The starting design was an antibody Fv modelled against large ribosomal subunit protein eL14 from Ignicoccus hospitalis, with its third heavy-chain loop, CDR-H3, at the centre of the interface.

Target sequence: MPAIEVGRVCVIIAGRRAGKKCVIVDLIDDKFVLVTGPKELNGVKRRRMNIKHLEPLDKKVEIEKGADDAKVLEAIRQAGLEEFMKEEVKPELPVPPSLGAYL

Starting design: VH: QVQLQQWGAGLLKPSETLSLTCAVYGGSFIAAILSWIRQPPGKGLEWIGEIADNGITNYNPSLKSRVTMSVDTSKNQFSLKVSSVTAADTAVYFCARRRVFFPESDVWGKGTTVTVSS VL: QSVLTQPPSASGTPGQRVSISCSGSSSNIGRYSVWWYQQLPGTAPKLLIFRNNERPSGVPDRFSGSKSGTSASLAISGLRSEDEADYYCAAWDDSLNMEVFGTGTKVTVL

Folding the sequences together gives this model.
Amino acid sequence: MPAIEVGRVCVIIAGRRAGKKCVIVDLIDDKFVLVTGPKELNGVKRRRMNIKHLEPLDKKVEIEKGADDAKVLEAIRQAGLEEFMKEEVKPELPVPPSLGAYL
Amino acid sequence: QVQLQQWGAGLLKPSETLSLTCAVYGGSFIAAILSWIRQPPGKGLEWIGEIADNGITNYNPSLKSRVTMSVDTSKNQFSLKVSSVTAADTAVYFCARRRVFFPESDVWGKGTTVTVSS
Amino acid sequence: QSVLTQPPSASGTPGQRVSISCSGSSSNIGRYSVWWYQQLPGTAPKLLIFRNNERPSGVPDRFSGSKSGTSASLAISGLRSEDEADYYCAAWDDSLNMEVFGTGTKVTVL
């Protein structure tokens, strides 16, 4: 498993944003991190997220802790990941009714 | 690396209830499908059913009246009960976890042999 | 009777190509992705192919899958002795509202 750390690219795996990608910008505590898509790139607003709702990928961008969305977007472009961050991960069909409320 | 460990009673008399448990190590079952599959000696695979972390289930129609699954998210465990067993329930029972966003992460337990005496 | 039908066996010599068919219907393979599992003797099934033709990390590229209509096929190129196993296709079935497995194919390396 790739490390949960500043600059880590993740897939969101629960909630209304499930399937979308984000970057970890800060570590809040042992359960929560601050993430952003950023919104202008893929609609994922800067917000706190439970680490359990994230799948870390083997991709990072170079940012400082707490970087604003403009700096995050710049780092995404420098890493060549702009199109990757826009691509949604689609769930495998059929999605069981137990999971349908989040997708 | 995700691993599934499973346990439960392997020798039963007819009419007893089969009870098996599966624990997920090194991974989450958020957005996951947790399932049980069985394989009678020398035969193919039969899907028993599935459960999600919120406790909602879907069972094989031919077994539905005898099957109950449950999940304990605090322990990362899920369980199977099959009531009123007969010799036809003799099989190796596998647990499995699949993640809907990462289907390539499909993983199975090593199996539990269940024998129902005659 | 199984909803997905496979030949009971297939064989080849080292280096040959072996193909395994999986015959389904419009309620399963016609609508949903086909999965393939390898089961080595005495072990649990292991995912070999997902989404018709994709390989998980660690599965050699000599394993390939395809799907046409209501049928699917697994091919093993460059056959090796370690490929001797049982192979199962799987897919969701709408009419039964469950996962269905193929009848299984025993591959023997001669």
């Amino acid at each position: 498993m790739p490390a949960i750390e500043v600059g880590r690219v993740c897939v969101i795996i629960a909630g209304r944003r499930a399937g979308k990608k984000c970057v970890i910008v800060d570590l809040i505590d042992d359960k929560f991190v601050l993430v952003t898509g950023p919104k202008e790139l893929n609609g994922v607003k800067r917000r706190r997220m439970n680490i359990k709702h994230l799948e870390p990928l083997d991709k990072k961008v170079e940012i400082e802790k707490g970087a604003d969305d403009a700096k995050v977007l710049e780092a995404i472009r420098q890493a060549g990941l702009e199109e990757f961050m826009k691509e949604e991960v689609k769930p495998e069909l059929p999605v069981p009714p137990s999971l349908g409320a989040y997708l | 690396q995700v691993q599934l460990q499973q346990w439960g009673a392997g020798l039963l008399k007819p009419s007893e209830t089969l009870s098996l448990t599966c624990a997920v190590y090194g991974g989450s079952f958020i957005a996951a499908i947790l399932s049980w599959i069985r394989q009678p000696p020398g035969k193919g695979l039969e899907w028993i059913g599935e459960i999600a972390d919120n406790g909602i289930t879907n069972y094989n129609p031919s077994l539905k009246s005898r099957v109950t699954m449950s999940v304990d998210t605090s322990k990362n465990q899920f369980s199977l009960k099959v009531s009123s067993v007969t010799a036809a329930d003799t099989a190796v029972y596998f647990c499995a976890r699949r993640r809907v966003f990462f289907p390539e992460s499909d993983v199975w337990g090593k199996g539990t042999t269940v024998t129902v005496s005659s | 009777q199984s909803v997905l039908t496979q030949p009971p066996s297939a064989s080849g010599t080292p280096g040959q190509r072996v193909s395994i068919s999986c015959s389904g219907s419009s309620s399963n393979i016609g609508r949903y992705s086909v999965w393939w599992y390898q089961q080595l003797p005495g072990t649990a099934p292991k995912l070999l192919i997902f989404r018709n033709n994709e390989r998980p990390s660690g599965v050699p590229d000599r394993f390939s899958g395809s799907k046409s209509g209501t049928s699917a096929s697994l091919a093993i190129s460059g056959l090796r002795s370690e490929d001797e196993a049982d192979y199962y296709c799987a897919a969701w079935d709408d009419s039964l509202n469950m996962e269905v497995f193929g009848t299984g194919t025993k591959v023997t390396v001669l």

Nothing here was measured: every structure and outcome is a computed prediction. Binder residues carry H: or L: for the heavy or light chain, target residues have no prefix, and numbering is sequential along each chain.

H:F101 lay among I13, A18, G19, V89, K90, P91 and L103, a largely nonpolar patch. Beside it, H:F102 rested on V11 and E55, H:R99 formed a salt bridge with E55, and H:V100 touched P91 and L99 while making a backbone-to-backbone hydrogen bond with E92. That glutamate also had a salt bridge with L:R51, a hydrogen bond from L:S33, and contacts with L:W35 and H:P103. Farther out, L:Y32 and L:W92 met P94, H:I30 met I13, H:I33 met P96, and H:I56 met S98.

The first mutant, H:R99N + L:R51Y, was predicted to weaken binding, though with some doubt. The asparagine touched I13 and E55, and the tyrosine still lay against E92, but both salt bridges were gone. The binder shifted and lost its backbone bond to E92. Removing two positive partners of acidic residues plausibly cost more than the new contacts repaid.

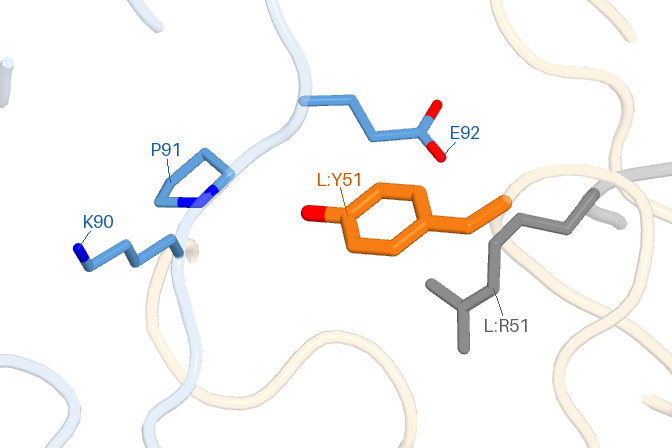
L:R51Y beside target K90, P91 and E92, with the old side chain in gray, the new in orange and target residues in blue. In every panel, a dashed line is a polar contact in that particular model; some don't hold up in repeat predictions, and the text doesn't count them.

In CDR-H1 and CDR-L3, H:L34N + L:E99W weakened predicted binding. Neither position touched the target consistently, before or after. Elsewhere, contacts with P96 and L99 gave way to others with E55 and Y102, suggesting an indirect effect on loop shape.

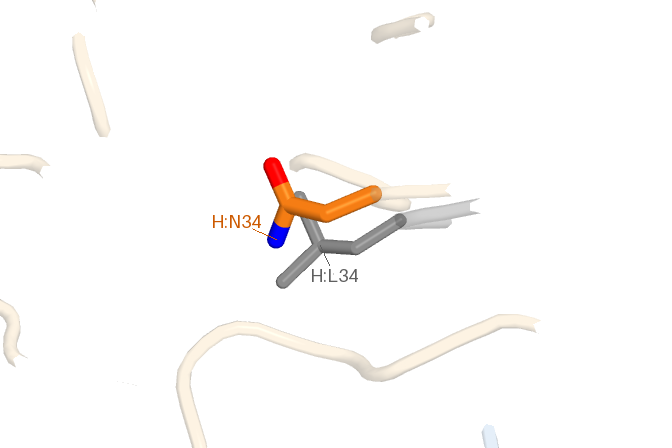
H:L34N, with no target residue close enough to draw.

L:S33N + L:W92F + L:D94L, compared with the starting design, produced tighter predicted binding. L:N33 kept the hydrogen bond to E92 and added packing against it, L:F92 met P94 as the tryptophan had, and L:L94, like the aspartate, made no lasting contact. A longer polar side chain or a smaller ring may have fitted better, but their effects could not be separated. All three substitutions were carried forward.

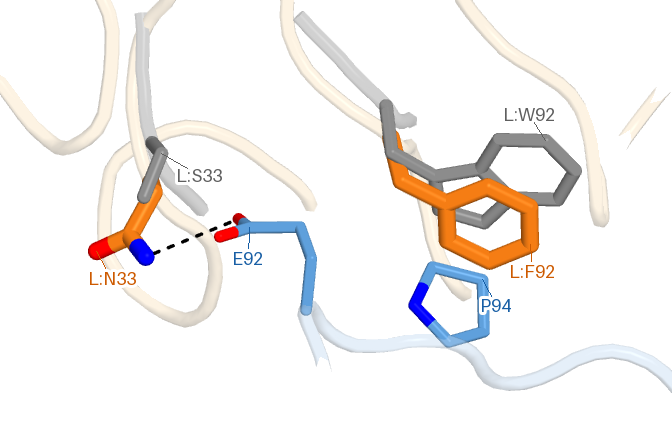
L:W92F and L:S33N with target E92 and P94.

H:A32F + H:R99K + H:V100H was predicted to weaken binding greatly. H:A32 had made no regular contact, while the other two had held E55, P91 and E92. The mutant could not be placed reliably on the target, so there were no new contacts to interpret.

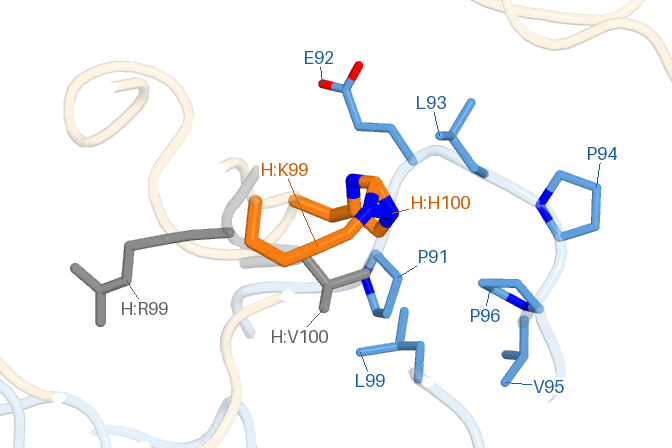
H:V100H and H:R99K near target P91 to P96 and L99.

Pairing a CDR-H3 change with two reversions, H:D106Y + L:N33S + L:L94D sharply weakened modelled binding. Serine kept the hydrogen bond to E92 but gave up the packing, and the other two positions remained without stable contacts. The binder moved, separating H:I30 from I13 and H:F101 from A18 and G19. Loosening that nonpolar patch may explain the loss, although the responsible substitution was unclear.

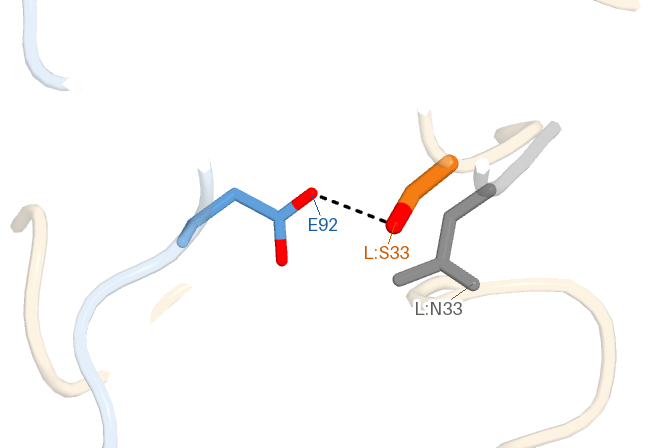
L:N33S beside target E92.

H:A52S + H:D53E, compared with the best design so far, produced tighter predicted binding, and both were kept. These CDR-H2 positions had lacked lasting contacts; now H:S52 grazed P96 and P97, and H:E53 just reached S98. Polar groups may suit this edge of the site, but such faint contacts explained little.

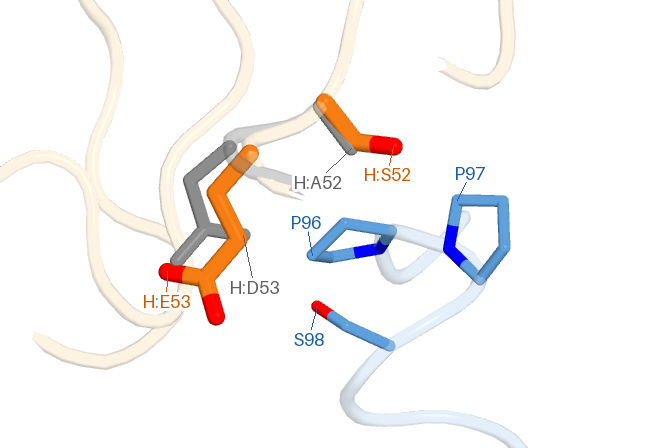
H:A52S and H:D53E with target P96, P97 and S98.

In the calculations, H:R98K + L:N97R probably weakened binding and was set aside. Neither position engaged the target in either form. H:F102 gained contact with I13 while H:V100 lost P91, so any effect was presumably indirect.

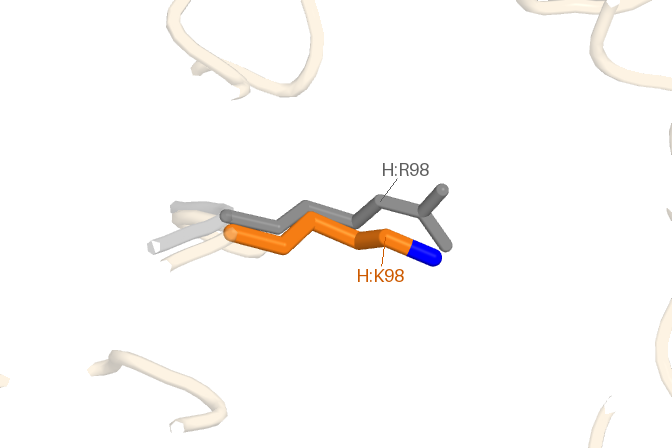
H:R98K, with no target residue near enough to show.

As a double reversion, H:S52A + L:F92W weakened predicted binding. Alanine settled against S98 and L99 where serine had brushed P96 and P97, and tryptophan met P94 as phenylalanine had. Further contacts appeared with Y102, L99 and P96. The contacts did not account for the loss, a reminder that touching more of a target need not improve a design.

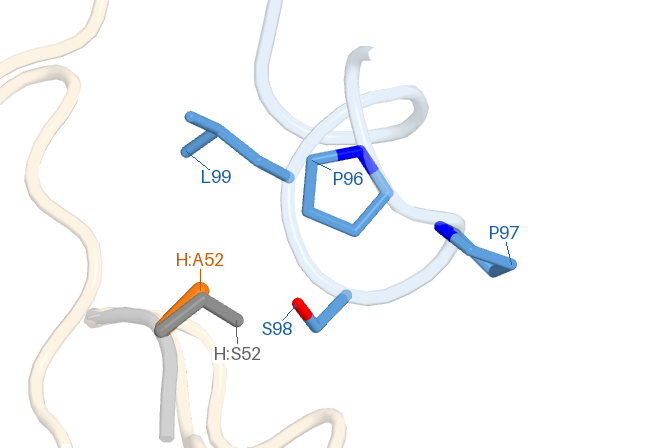
H:S52A beside target P96, P97, S98 and L99.

H:S52A + H:D106Y + L:F92W, set against the best design so far, produced roughly equivalent predicted binding and was not adopted. Alanine again met S98 and L99, and tryptophan met P94. The only difference from the previous mutant was H:D106Y, which therefore seemed to offset the reversions without a stable target contact of its own. Removing the aspartate may have helped in this setting.

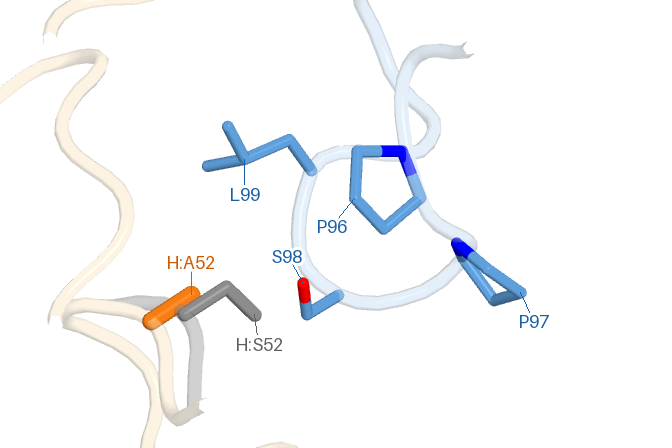
H:S52A with target residues P96 to L99.

H:V100W + H:F101H + L:F92V was predicted to weaken binding severely. No dependable bound arrangement emerged. The substitutions put a bulky ring where valine had met P91 and P96, a more polar ring in the patch around I13 and V89, and a shorter side chain at P94. Any of these could have spoiled the fit.

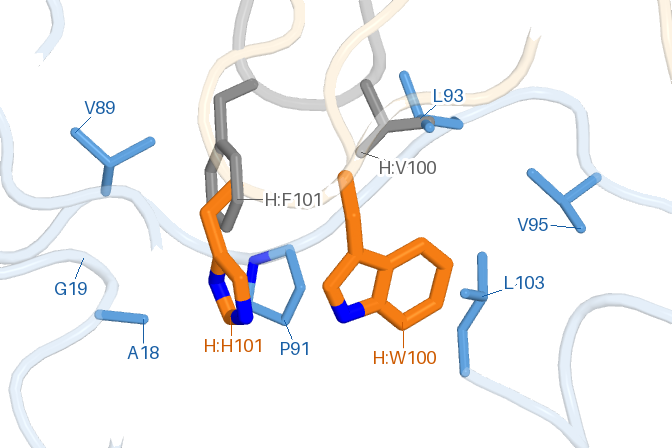
H:F101H and H:V100W near target A18, G19, V89, P91, L93, V95 and L103.

Toward the edge of the site, H:I30K + L:E99A weakened computed binding. Lysine preserved the contact with I13, reached K52 and hydrogen-bonded to the backbones of I51 and L54, while the light-chain position stayed unengaged. However, H:F101 lost K90. The cost of drawing a charge out of water, next to another lysine, may have outweighed the new bonds.

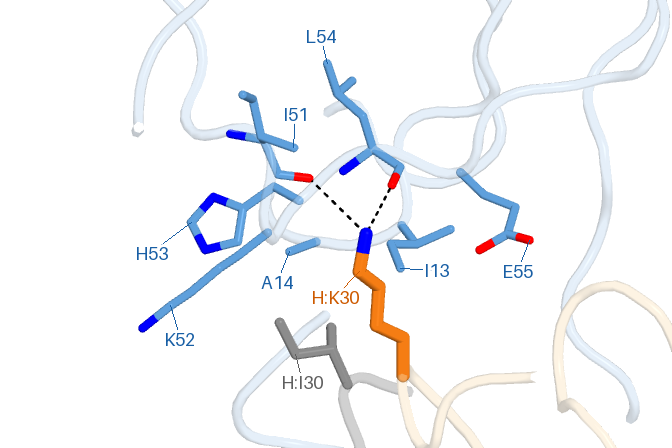
H:I30K with target I13, A14 and I51 to E55.

H:P103H + L:N33H + L:R51Y, compared with the best design so far, produced far looser predicted binding. The original residues had all converged on E92, supplying packing, a hydrogen bond and a salt bridge, respectively. The mutant had no trustworthy placement, perhaps because three larger or differently shaped side chains could not recreate that glutamate's surroundings.

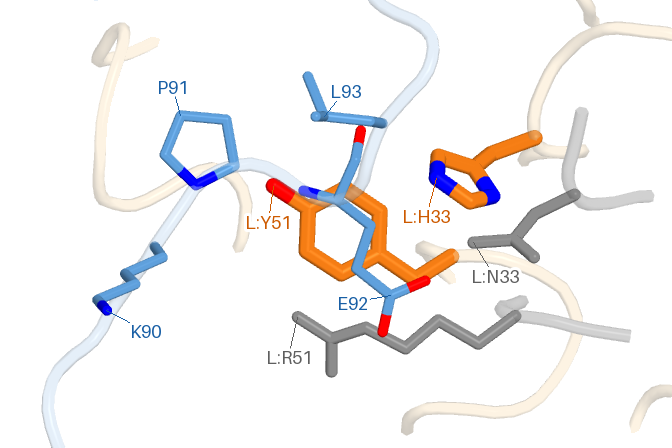
L:N33H and L:R51Y near target K90 to L93.

With one new charge on each chain, H:S28E + L:N33K greatly weakened predicted binding. The glutamate only skimmed K52 from a previously unengaged position, and the lysine hardly reached E92, losing asparagine's hydrogen bond. Both introduced charges were opposite to their target neighbours, yet neither formed a salt bridge, suggesting that geometry mattered more than charge alone.

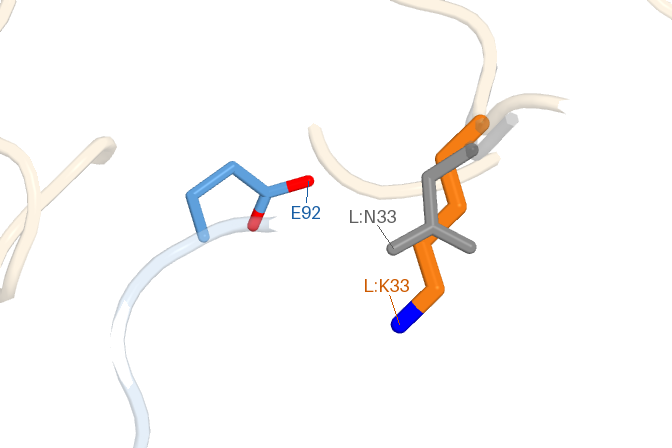
L:N33K beside target E92.

H:I30M + H:V100H was predicted to weaken binding by a wide margin. Methionine made only glancing contact with I13 and K52, where isoleucine had rested against I13. Histidine retained the backbone bond to E92 and the contact with P96 but lost P91, and H:I33 let go of P96. The branched, nonpolar originals seemed to match these surfaces better.

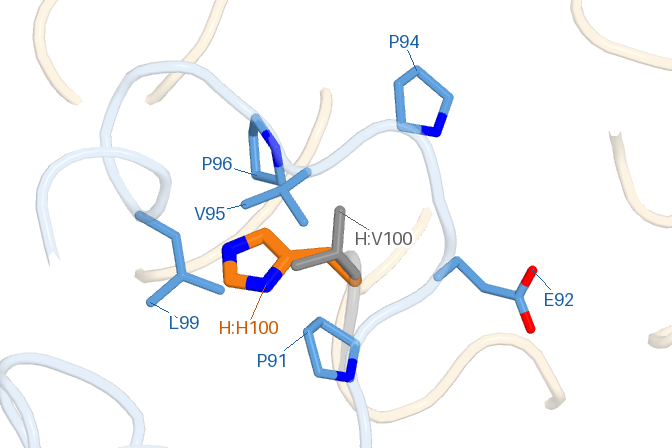
H:V100H with target P91, E92, P94 to P96 and L99.

H:R99K + H:V100K, relative to the best design so far, produced much looser modelled binding. The E55 salt bridge and E92 backbone bond survived, but H:K100 left P91 and P96 for Y102 and L103 as the binder shifted. Every mutant replacing H:V100 had fared far worse, pointing to a need for a compact side chain, although that position was never changed alone.

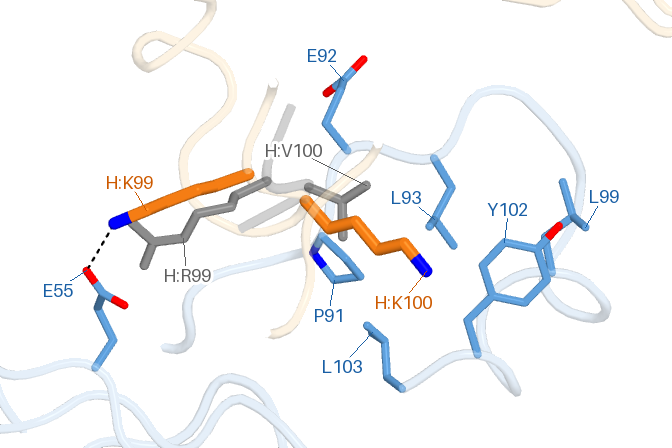
H:V100K and H:R99K with target E55, P91 to L93, L99, Y102 and L103.

At the base of CDR-H3, H:R98K + H:D106S strengthened predicted binding, and both were kept. Neither position had a lasting target contact before or after, so the contacts offered no explanation. The pair may have altered how the loop was supported. H:R98K had earlier accompanied a probable loss, whereas replacing H:D106 had once seemed helpful, but neither substitution here was tested alone.

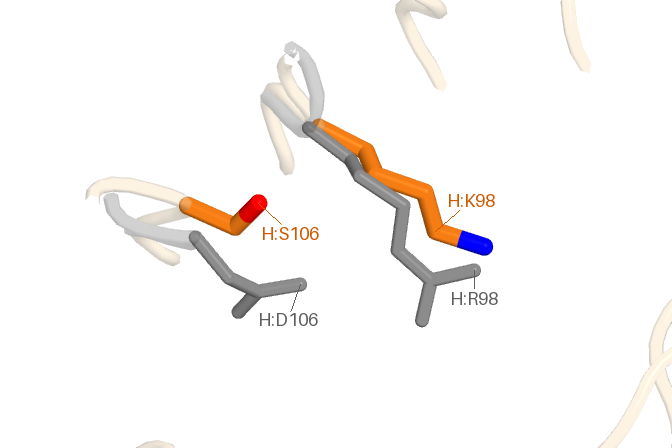
H:R98K and H:D106S, with no target residue close enough to draw.

This last mutant was the best design overall, predicted to bind far better than the start, with a confidently modelled interface. It carried H:A52S + H:D53E + H:R98K + H:D106S + L:S33N + L:W92F + L:D94L.

Final design: VH: QVQLQQWGAGLLKPSETLSLTCAVYGGSFIAAILSWIRQPPGKGLEWIGEISENGITNYNPSLKSRVTMSVDTSKNQFSLKVSSVTAADTAVYFCARKRVFFPESSVWGKGTTVTVSS VL: QSVLTQPPSASGTPGQRVSISCSGSSSNIGRYNVWWYQQLPGTAPKLLIFRNNERPSGVPDRFSGSKSGTSASLAISGLRSEDEADYYCAAFDLSLNMEVFGTGTKVTVL

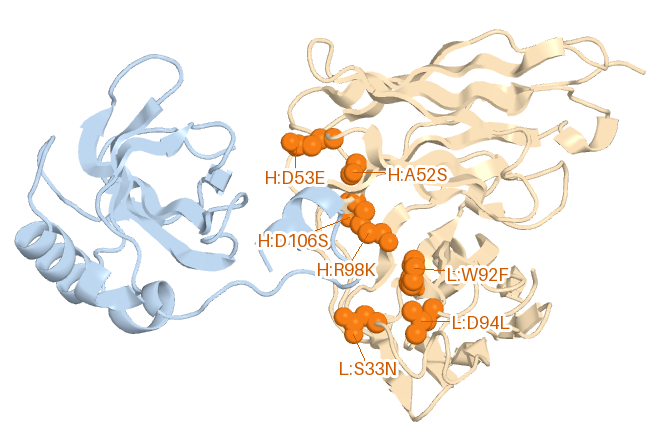
The final complex, with the target in pale blue, the binder in pale orange and side chains that differ from the start as orange spheres.

For this target, the predictions favored a nonpolar CDR-H3 tip: compact H:V100 against P91 and P96 with its backbone bonded to E92, aromatic H:F101 in the patch around I13 and V89, and H:F102 over V11, E55 and L57. They favored well-placed partners for both glutamates, with H:R99 at E55, and L:R51 and the neutral hydrogen-bonding L:N33 at E92, flanked by L:W35 and H:P103. Branched H:I30 suited I13, and aromatic L:Y32 and L:F92 covered P94.

Predicted gains came from grouped, mostly modest changes around this core, in the light chain, CDR-H2 and the base of CDR-H3. Judging from the combinations tried, the changes to avoid were bulky or charged replacements for H:V100, a polar ring in place of H:F101, loss of the salt bridges, and added charges that displaced an existing hydrogen bond or a well-fitted nonpolar side chain.